The surface this binder covers on the ribonuclease P protein component from Actinomycetes is the exposed edge of a beta sheet, together with the sheet's face and the arginine-rich helices on either side. The binder, a 64-residue miniprotein, lays its third strand along that edge and rests its helix across the face.

The target sequence: MLPEPYRLHRRTDFARTVRQGRRIGRRDLVVHVLLADGQEANRDHPSIRVGGPRFGLIVSKAVGNAVVRHRVARRLRHICASVAADLPEGADVVLRALPGAADTASDELQRQLRAGLRKLGVLTGSES

The starting binder: DRRRVWRFRLKQFPNVKARIEYNEDTKFFFFEADVEDDDLSEDEVLEGFALLLEKLAEIAAELQ

Co-folded model of the target and the binder:
């Protein structure tokens, strides 16, 4: 069995790409955007993408107990779905919920997300 | 709303409950990390996300 040089290179390449992503803080969210390096990903190994953007959500106990965290995660999931059509297909978006997210209305959380994405220059609808 | 869900823990982050969801209607993958410990650094968050993307690639291959 060969050593893991290929797997090591893959992990290192992923870590470097994630670190090259951009971030912006809002009142109740931190928004990270990573644009896939499609050329390098396609050449090193095929990246299987099924359709549009990918979303990640990170919720910690700073947001609340398990019930609160599940509620926040569910609300943010719906918000991500609502913005997906306005993002590039190669975008990965990671949201980190801040403590105030539990007490913030969904339409305000969506406004914060869209403002962050616009500031990071990744909303596609803004060019037409 | 047709969704498929995978639940797991990453070895590197045993205090994190990870979940990947695929919506067959929209074709979106959604990742959720429930962190039971708020000691994770920003670097650890980014590393965890990279590992979730690797897991997603495995799942996406299974859906083909």
């Amino acid at each position: 069995m060969l050593p893991e040089p290929y797997r090591l290179h893959r992990r290192t390449d992923f870590a470097r790409t994630v670190r090259q992503g951009r971030r912006i803080g809002r009142r109740d969210l931190v928004v990270h955007v990573l644009l896939a390096d499609g050329q390098e990903a396609n050449r090193d190994h095929p990246s299987i993408r099924v359709g549009g953007p990918r979303f990640g959500l990170i919720v910690s106990k700073a947001v609340g107990n398990a019930v609160v965290r599940h509620r926040v995660a569910r609300r943010l999931r719906h918000i991500c779905a609502s913005v997906a059509a306005d993002l590039p297909e190669g975008a990965d978006v990671v949201l980190r919920a801040l403590p105030g997210a539990a007490d913030t209305a969904s339409d305000e959380l969506q406004r914060q997300l869209r403002a962050g994405l616009r500031k990071l220059g990744v909303l596609t609808g803004s060019e037409s | 709303d047709r969704r498929r869900v995978w639940r797991f823990r990453l070895k590197q982050f045993p205090n994190v409950k990870a979940r990947i969801e695929y919506n067959e209607d929209t074709k979106f993958f959604f990742f959720e990390a429930d962190v039971e410990d708020d000691d994770l650094s920003e670097d650890e968050v980014l590393e965890g996300f990279a590992l979730l993307l690797e897991k997603l690639a495995e799942i996406a291959a299974e859906l083909q």

Every structure and every verdict on binding here comes from computation, with no experiment behind it. Each step mutates the current lead, the best-ranked binder so far.

What happens if we change glutamate 32 to tyrosine, giving up a salt bridge between the binder's third strand and the target's Arg77? Predicted affinity holds about level, and the starting design remains the lead. The new ring lies against the target's Leu57, Val59 and Ala73, while binder Ala33 loses touch with target Ile58. The added nonpolar contact may roughly repay what is lost.

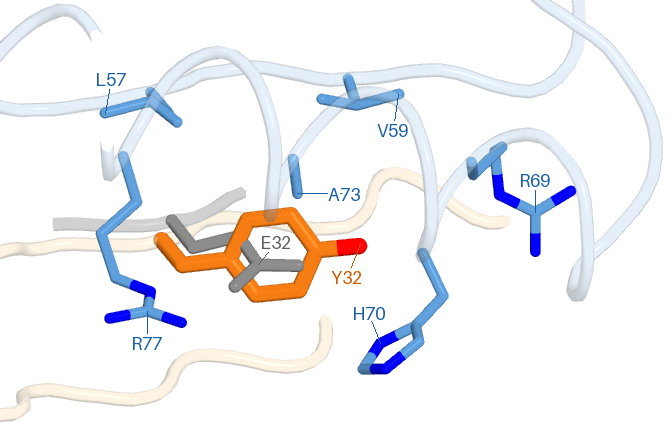
Glutamate 32 to tyrosine near target Leu57, Val59, Ala73 and Arg77, with the old side chain gray, the new one orange and target residues blue. Here and below, any dashes link polar atoms that lie close in one sampled model; the text follows the consensus of the predictions, so the two can differ.

In the binder's helix, Val45 touches the target's Ile58. Does changing valine 45 to threonine matter? The variant ranks about the same and is set aside. Threonine keeps the contact with Ile58, probably because its branched shape is so close to valine's.

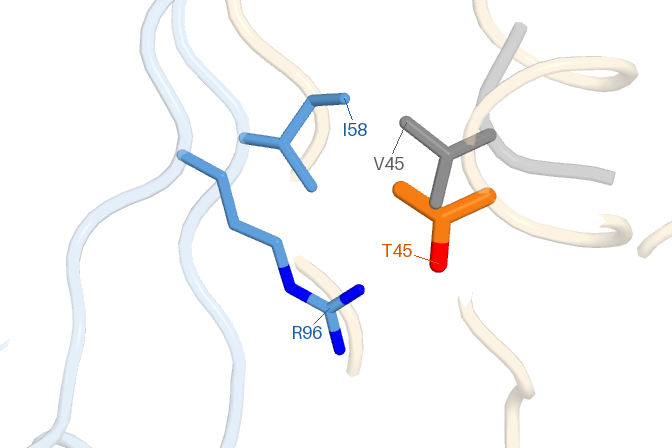
Valine 45 to threonine, beside target Ile58 and Arg96.

Farther along the helix, what about leucine 53 to valine, which shortens a side chain that meets the target's Asp92? Predicted binding is essentially unchanged, and so is the lead. Valine only grazes target Phe14 and Arg54. Contacts come and go elsewhere, including a new salt bridge from binder Asp43 to target Arg19, and these shifts may cancel.

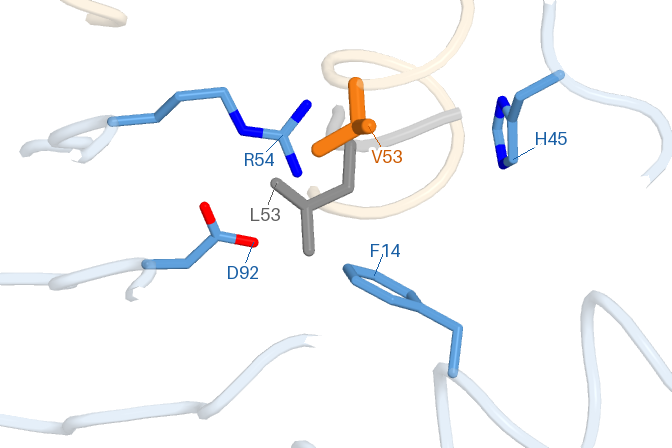
Leucine 53 to valine, with target Phe14, Arg54 and Asp92.

On the third strand, Phe28 leans on the target's Ala81 and Ala84, and Glu32 pairs with its Arg77. How do phenylalanine 28 to arginine and glutamate 32 to leucine fare together? Predicted affinity increases, and this becomes the current lead. Arg28 retains the Ala84 contact, Leu32 settles against target Leu57 and Ala73, and binder Glu42 gains a hydrogen bond to target His32. Leucine plausibly suits that nonpolar patch, but neither mutation can be credited alone.

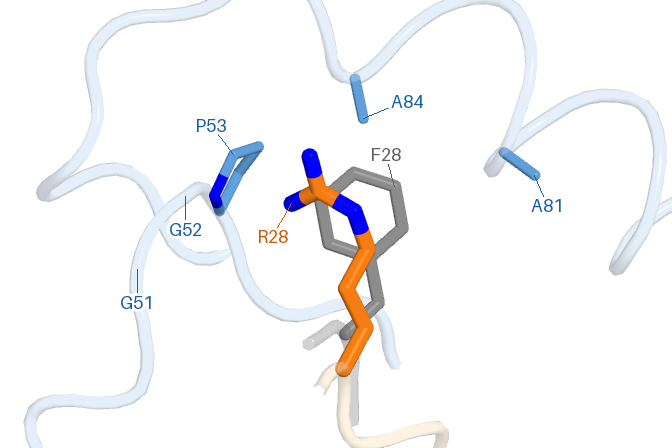
Phenylalanine 28 to arginine, near target Gly51, Ala81 and Ala84.

In this lead, Leu51 on the helix touches the target's Arg11. What follows from changing leucine 51 to glycine? The result is a predicted loss, so leucine stays. Glycine makes no lasting contact, and binder Glu42 and Glu54 no longer rest against target Arg23 and Arg11, respectively. Glycine's flexibility may loosen the helix, which would explain effects beyond the mutated site.

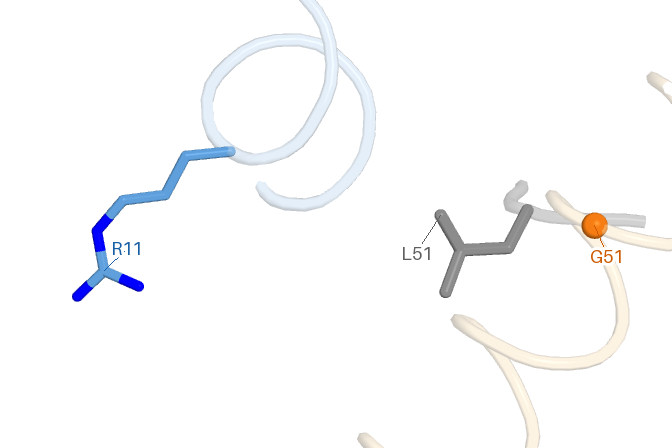
Leucine 51 to glycine, next to target Arg11.

Its neighbor Ala50 faces the target's Phe14 and Val18. How does alanine 50 to glycine compare? It ranks about level with the current lead, which is retained. Glycine just brushes Phe14, and some contacts elsewhere disappear. The contacts do not explain why glycine is tolerated here.

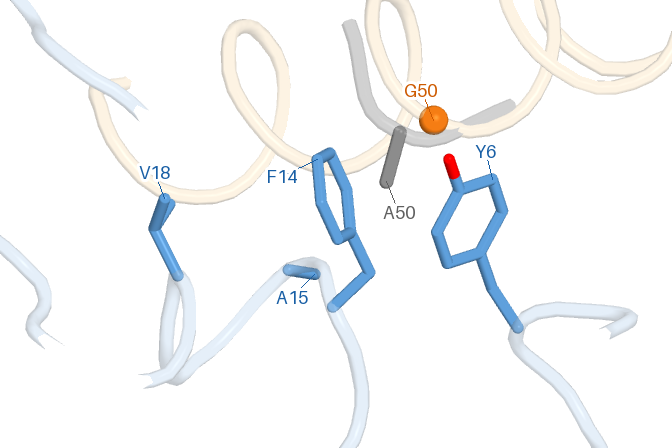
Alanine 50 to glycine, facing target Phe14, Ala15 and Val18.

Binder Phe31 forms backbone hydrogen bonds with the target's Phe55 and Leu57 and lies over its Arg54 and Gly56. Suppose we combine phenylalanine 31 to tyrosine with alanine 50 to leucine, opposite target Phe14 and Val18? The pair ranks worse and is dropped. Tyr31 keeps the backbone bonds and Gly56 but leaves Arg54, while Leu50 reaches target Phe14, Thr17 and Leu34. The hydroxyl may be costly to bury, or the leucine may crowd the helix; this step cannot separate them.

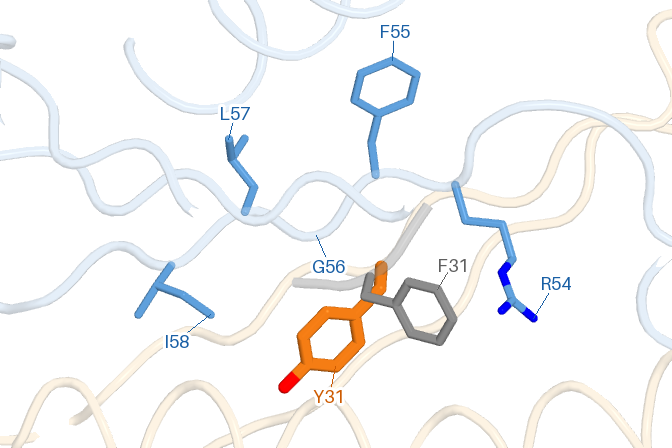
Phenylalanine 31 to tyrosine, along the target strand from Arg54 to Ile58.

On the helix, Phe49 spans the target's Leu34, Gly56, Asp92 and Val94, and Leu51 meets its Arg11. What would you expect from phenylalanine 49 to methionine with leucine 51 to tyrosine? Predicted affinity hardly moves, and neither is kept. Met49 contacts target Val18, His32, Leu34 and Val94, while Tyr51 finds no stable partner. Methionine seems an adequate nonpolar substitute, though opposing effects could be hidden in the pair.

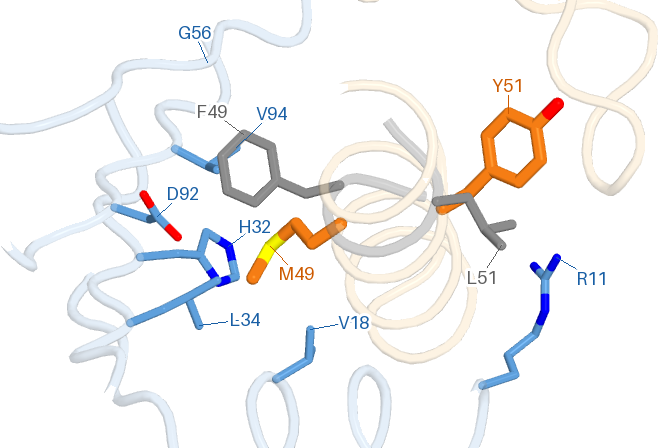
Phenylalanine 49 to methionine and leucine 51 to tyrosine, with target Arg11, Val18, His32, Leu34 and Val94.

What if we change phenylalanine 31 to asparagine, putting a small polar group where the ring covers the target's Arg54 and Gly56? Predicted affinity decreases sharply, and the lead stands. The binder shifts on the target. Asn31 still touches Arg54 and bonds to target Phe55, but its backbone bond to target Leu57 is gone, as is the one from binder Ala33 to target Val59. The ring probably helps hold the paired strands in place.

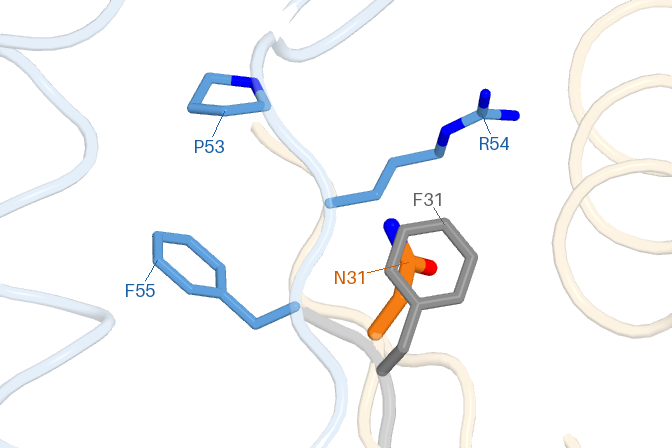
Phenylalanine 31 to asparagine near target Pro53, Arg54 and Phe55, with the old binder laid onto the new pose.

Back on the helix, how does alanine 50 to serine fare, adding a hydroxyl opposite the target's Phe14 and Val18? The ranking is much the same, so alanine remains. Serine makes only glancing contact with Val18. Taken with the glycine result, this suggests that small residues are broadly interchangeable here.

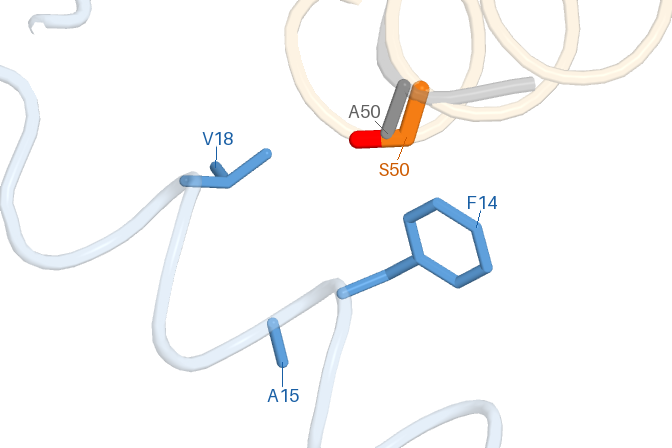
Alanine 50 to serine, opposite target Phe14, Ala15 and Val18.

And phenylalanine 49 to isoleucine, which replaces the ring lying across the target's Leu34, Gly56, Asp92 and Val94? This mutation is predicted to boost binding and joins the current lead. Ile49 nestles among target Val18, Ile58 and Val94. Binder Phe31 now reaches Val94 too, and binder Arg28 hydrogen-bonds to the backbone of target Gly51. A compact, branched side chain may fit this aliphatic patch while leaving Phe31 more room.

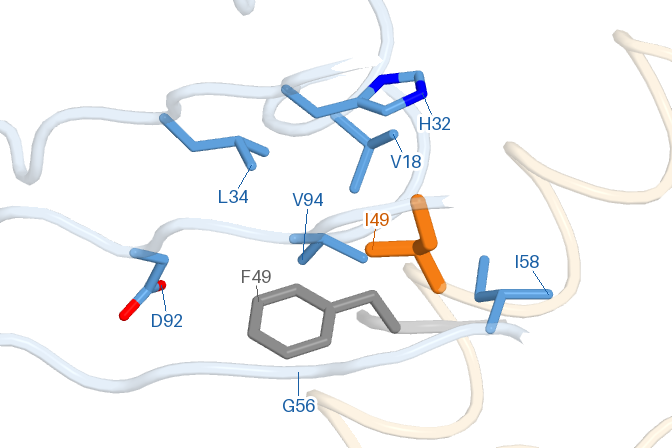
Phenylalanine 49 to isoleucine, among target Val18, Leu34, Ile58 and Val94.

Thr26, in a binder loop, skims the target's Gly51, while Leu32 sits against its Leu57 and Ala73. Where do threonine 26 to serine and leucine 32 to tryptophan take us? Together they are expected to hurt, and both are discarded. Ser26 has no persistent contact, and Trp32 keeps leucine's partners while adding target His70. Tryptophan may be too bulky for the site, although the loop mutation could also be responsible.

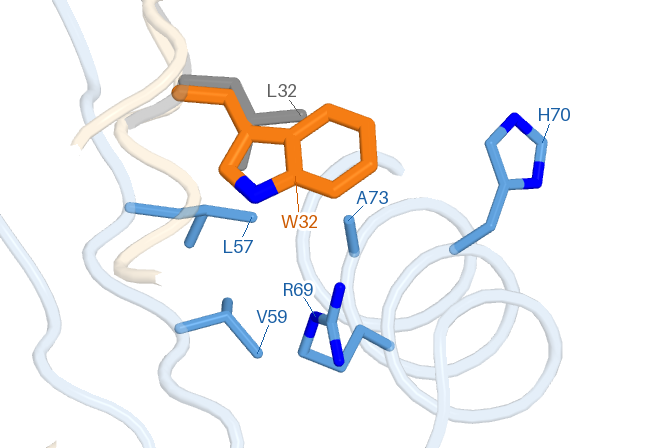
Leucine 32 to tryptophan, near target Leu57, His70 and Ala73.

Binder Phe31 now rests on the target's Gly56 and Val94. What does phenylalanine 31 to arginine do, offering a long, charged side chain there? It brings a large predicted loss and is not carried forward. The binder shifts, with Arg31 lying against target Arg54 and hydrogen-bonding to the backbone of target Gly52. The backbone bond to target Phe55 survives, but that to Leu57 does not. As with asparagine, a polar group seems unable to replace the ring's fit against the sheet.

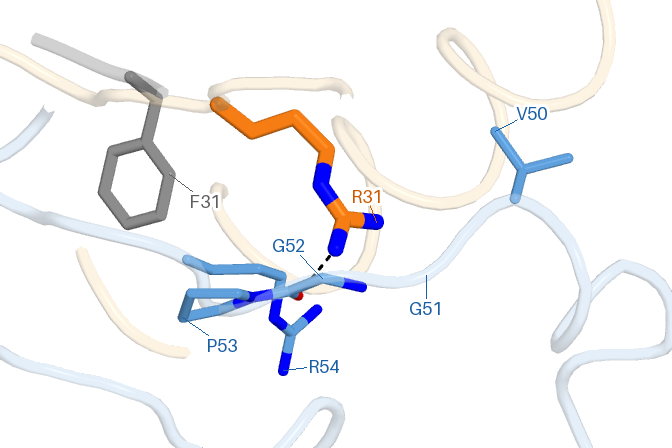
Phenylalanine 31 to arginine near target Gly52 and Arg54, with the old binder laid onto the new pose.

Gly48, in the binder's helix, has no regular contact with the target. Does glycine 48 to leucine make a difference? The variant ranks better and becomes the current lead. Leu48 only brushes target Ile58, and binder Asp34 gains contact with target Arg69. So little new contact suggests an indirect benefit: leucine favors a helix far more than glycine does, and may steady this one.

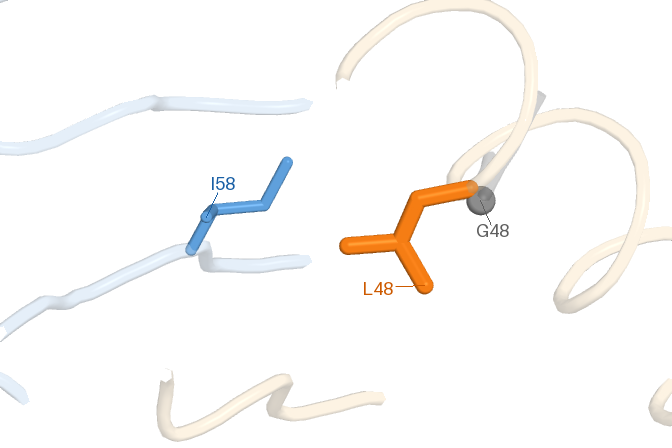
Glycine 48 to leucine, beside target Ile58.

Binder Leu51 touches the target's Arg11, and binder Glu58 forms a salt bridge with target Arg7. What comes of leucine 51 to glutamate plus glutamate 58 to glutamine? There is no clear predicted gain or loss, and the lead is unchanged. Neither new side chain holds a contact, so both interactions look dispensable. Since glutamate and tyrosine at 51 both give up Arg11 in neutral pairs, the earlier penalty for glycine more likely reflects the helix itself.

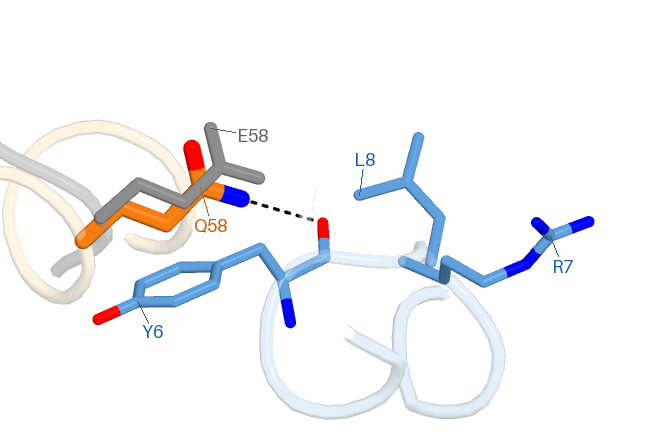
Glutamate 58 to glutamine, near target Tyr6, Arg7 and Leu8.

Near the helix's end, Ala60 has no consistent partner on the target. What does alanine 60 to phenylalanine bring? Predicted affinity stays about where it is, and alanine is retained. The ring reaches target Ile48, while binder Asp34 no longer lies against target Arg69. The new contact may be too peripheral to count, or the changes may offset each other.

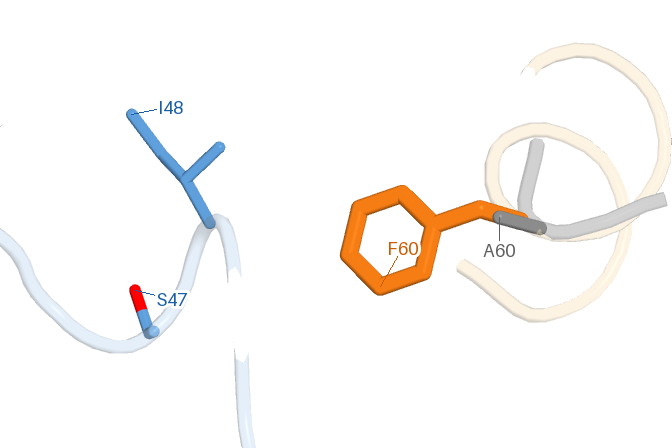
Alanine 60 to phenylalanine, beside target Ser47 and Ile48.

On the binder's second strand, Glu21 forms a salt bridge with the target's Arg77. What is the effect of glutamate 21 to glutamine, which removes the charge? It ranks alongside the current lead without replacing it. Gln21 makes only faint contact with Arg77, but binder Arg19 is also no longer close to that positive charge. Relief of repulsion may balance the lost attraction.

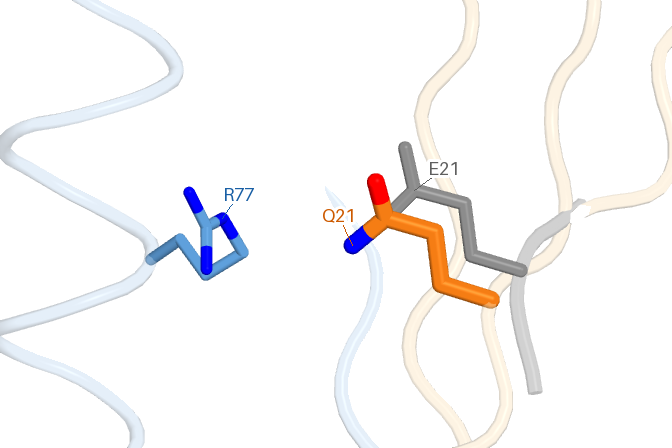
Glutamate 21 to glutamine, next to target Arg77.

The best design overall therefore carries phenylalanine 28 to arginine, glutamate 32 to leucine, glycine 48 to leucine and phenylalanine 49 to isoleucine. It ranks far better than the start, and its interface is predicted with confidence.

Its sequence: DRRRVWRFRLKQFPNVKARIEYNEDTKRFFFLADVEDDDLSEDEVLELIALLLEKLAEIAAELQ

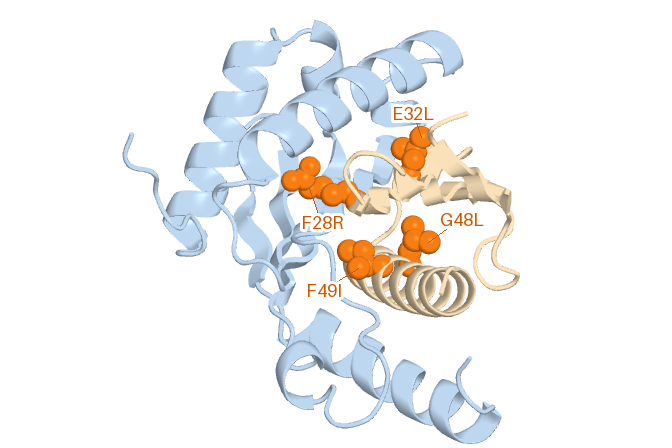
The whole final complex, with the target pale blue, the binder pale orange and side chains that differ from the start as orange spheres.

So what does this target want from a binder? The predictions favor a strand that extends its sheet, with binder residues 31, 33 and 35 making backbone hydrogen bonds along target Phe55, Leu57, Val59 and Lys61. Position 31 does best as phenylalanine, covering target Gly56 and Val94. Leucine at 32, against target Leu57 and Ala73, is favored in company with arginine at 28. On the binder's helix, they favor a branched nonpolar residue at 49 for target Val18, Ile58 and Val94, and a helix-forming one such as leucine at 48, while a small residue suffices at 50.

The salt bridges tested appear individually negotiable, and extra contact alone does not ensure a predicted gain. The predictions argue most strongly against polar or charged residues at binder position 31, then against glycine at 51. With less certainty, because they come in pairs of mutations, they also disfavor tyrosine at 31, tryptophan at 32 and leucine at 50.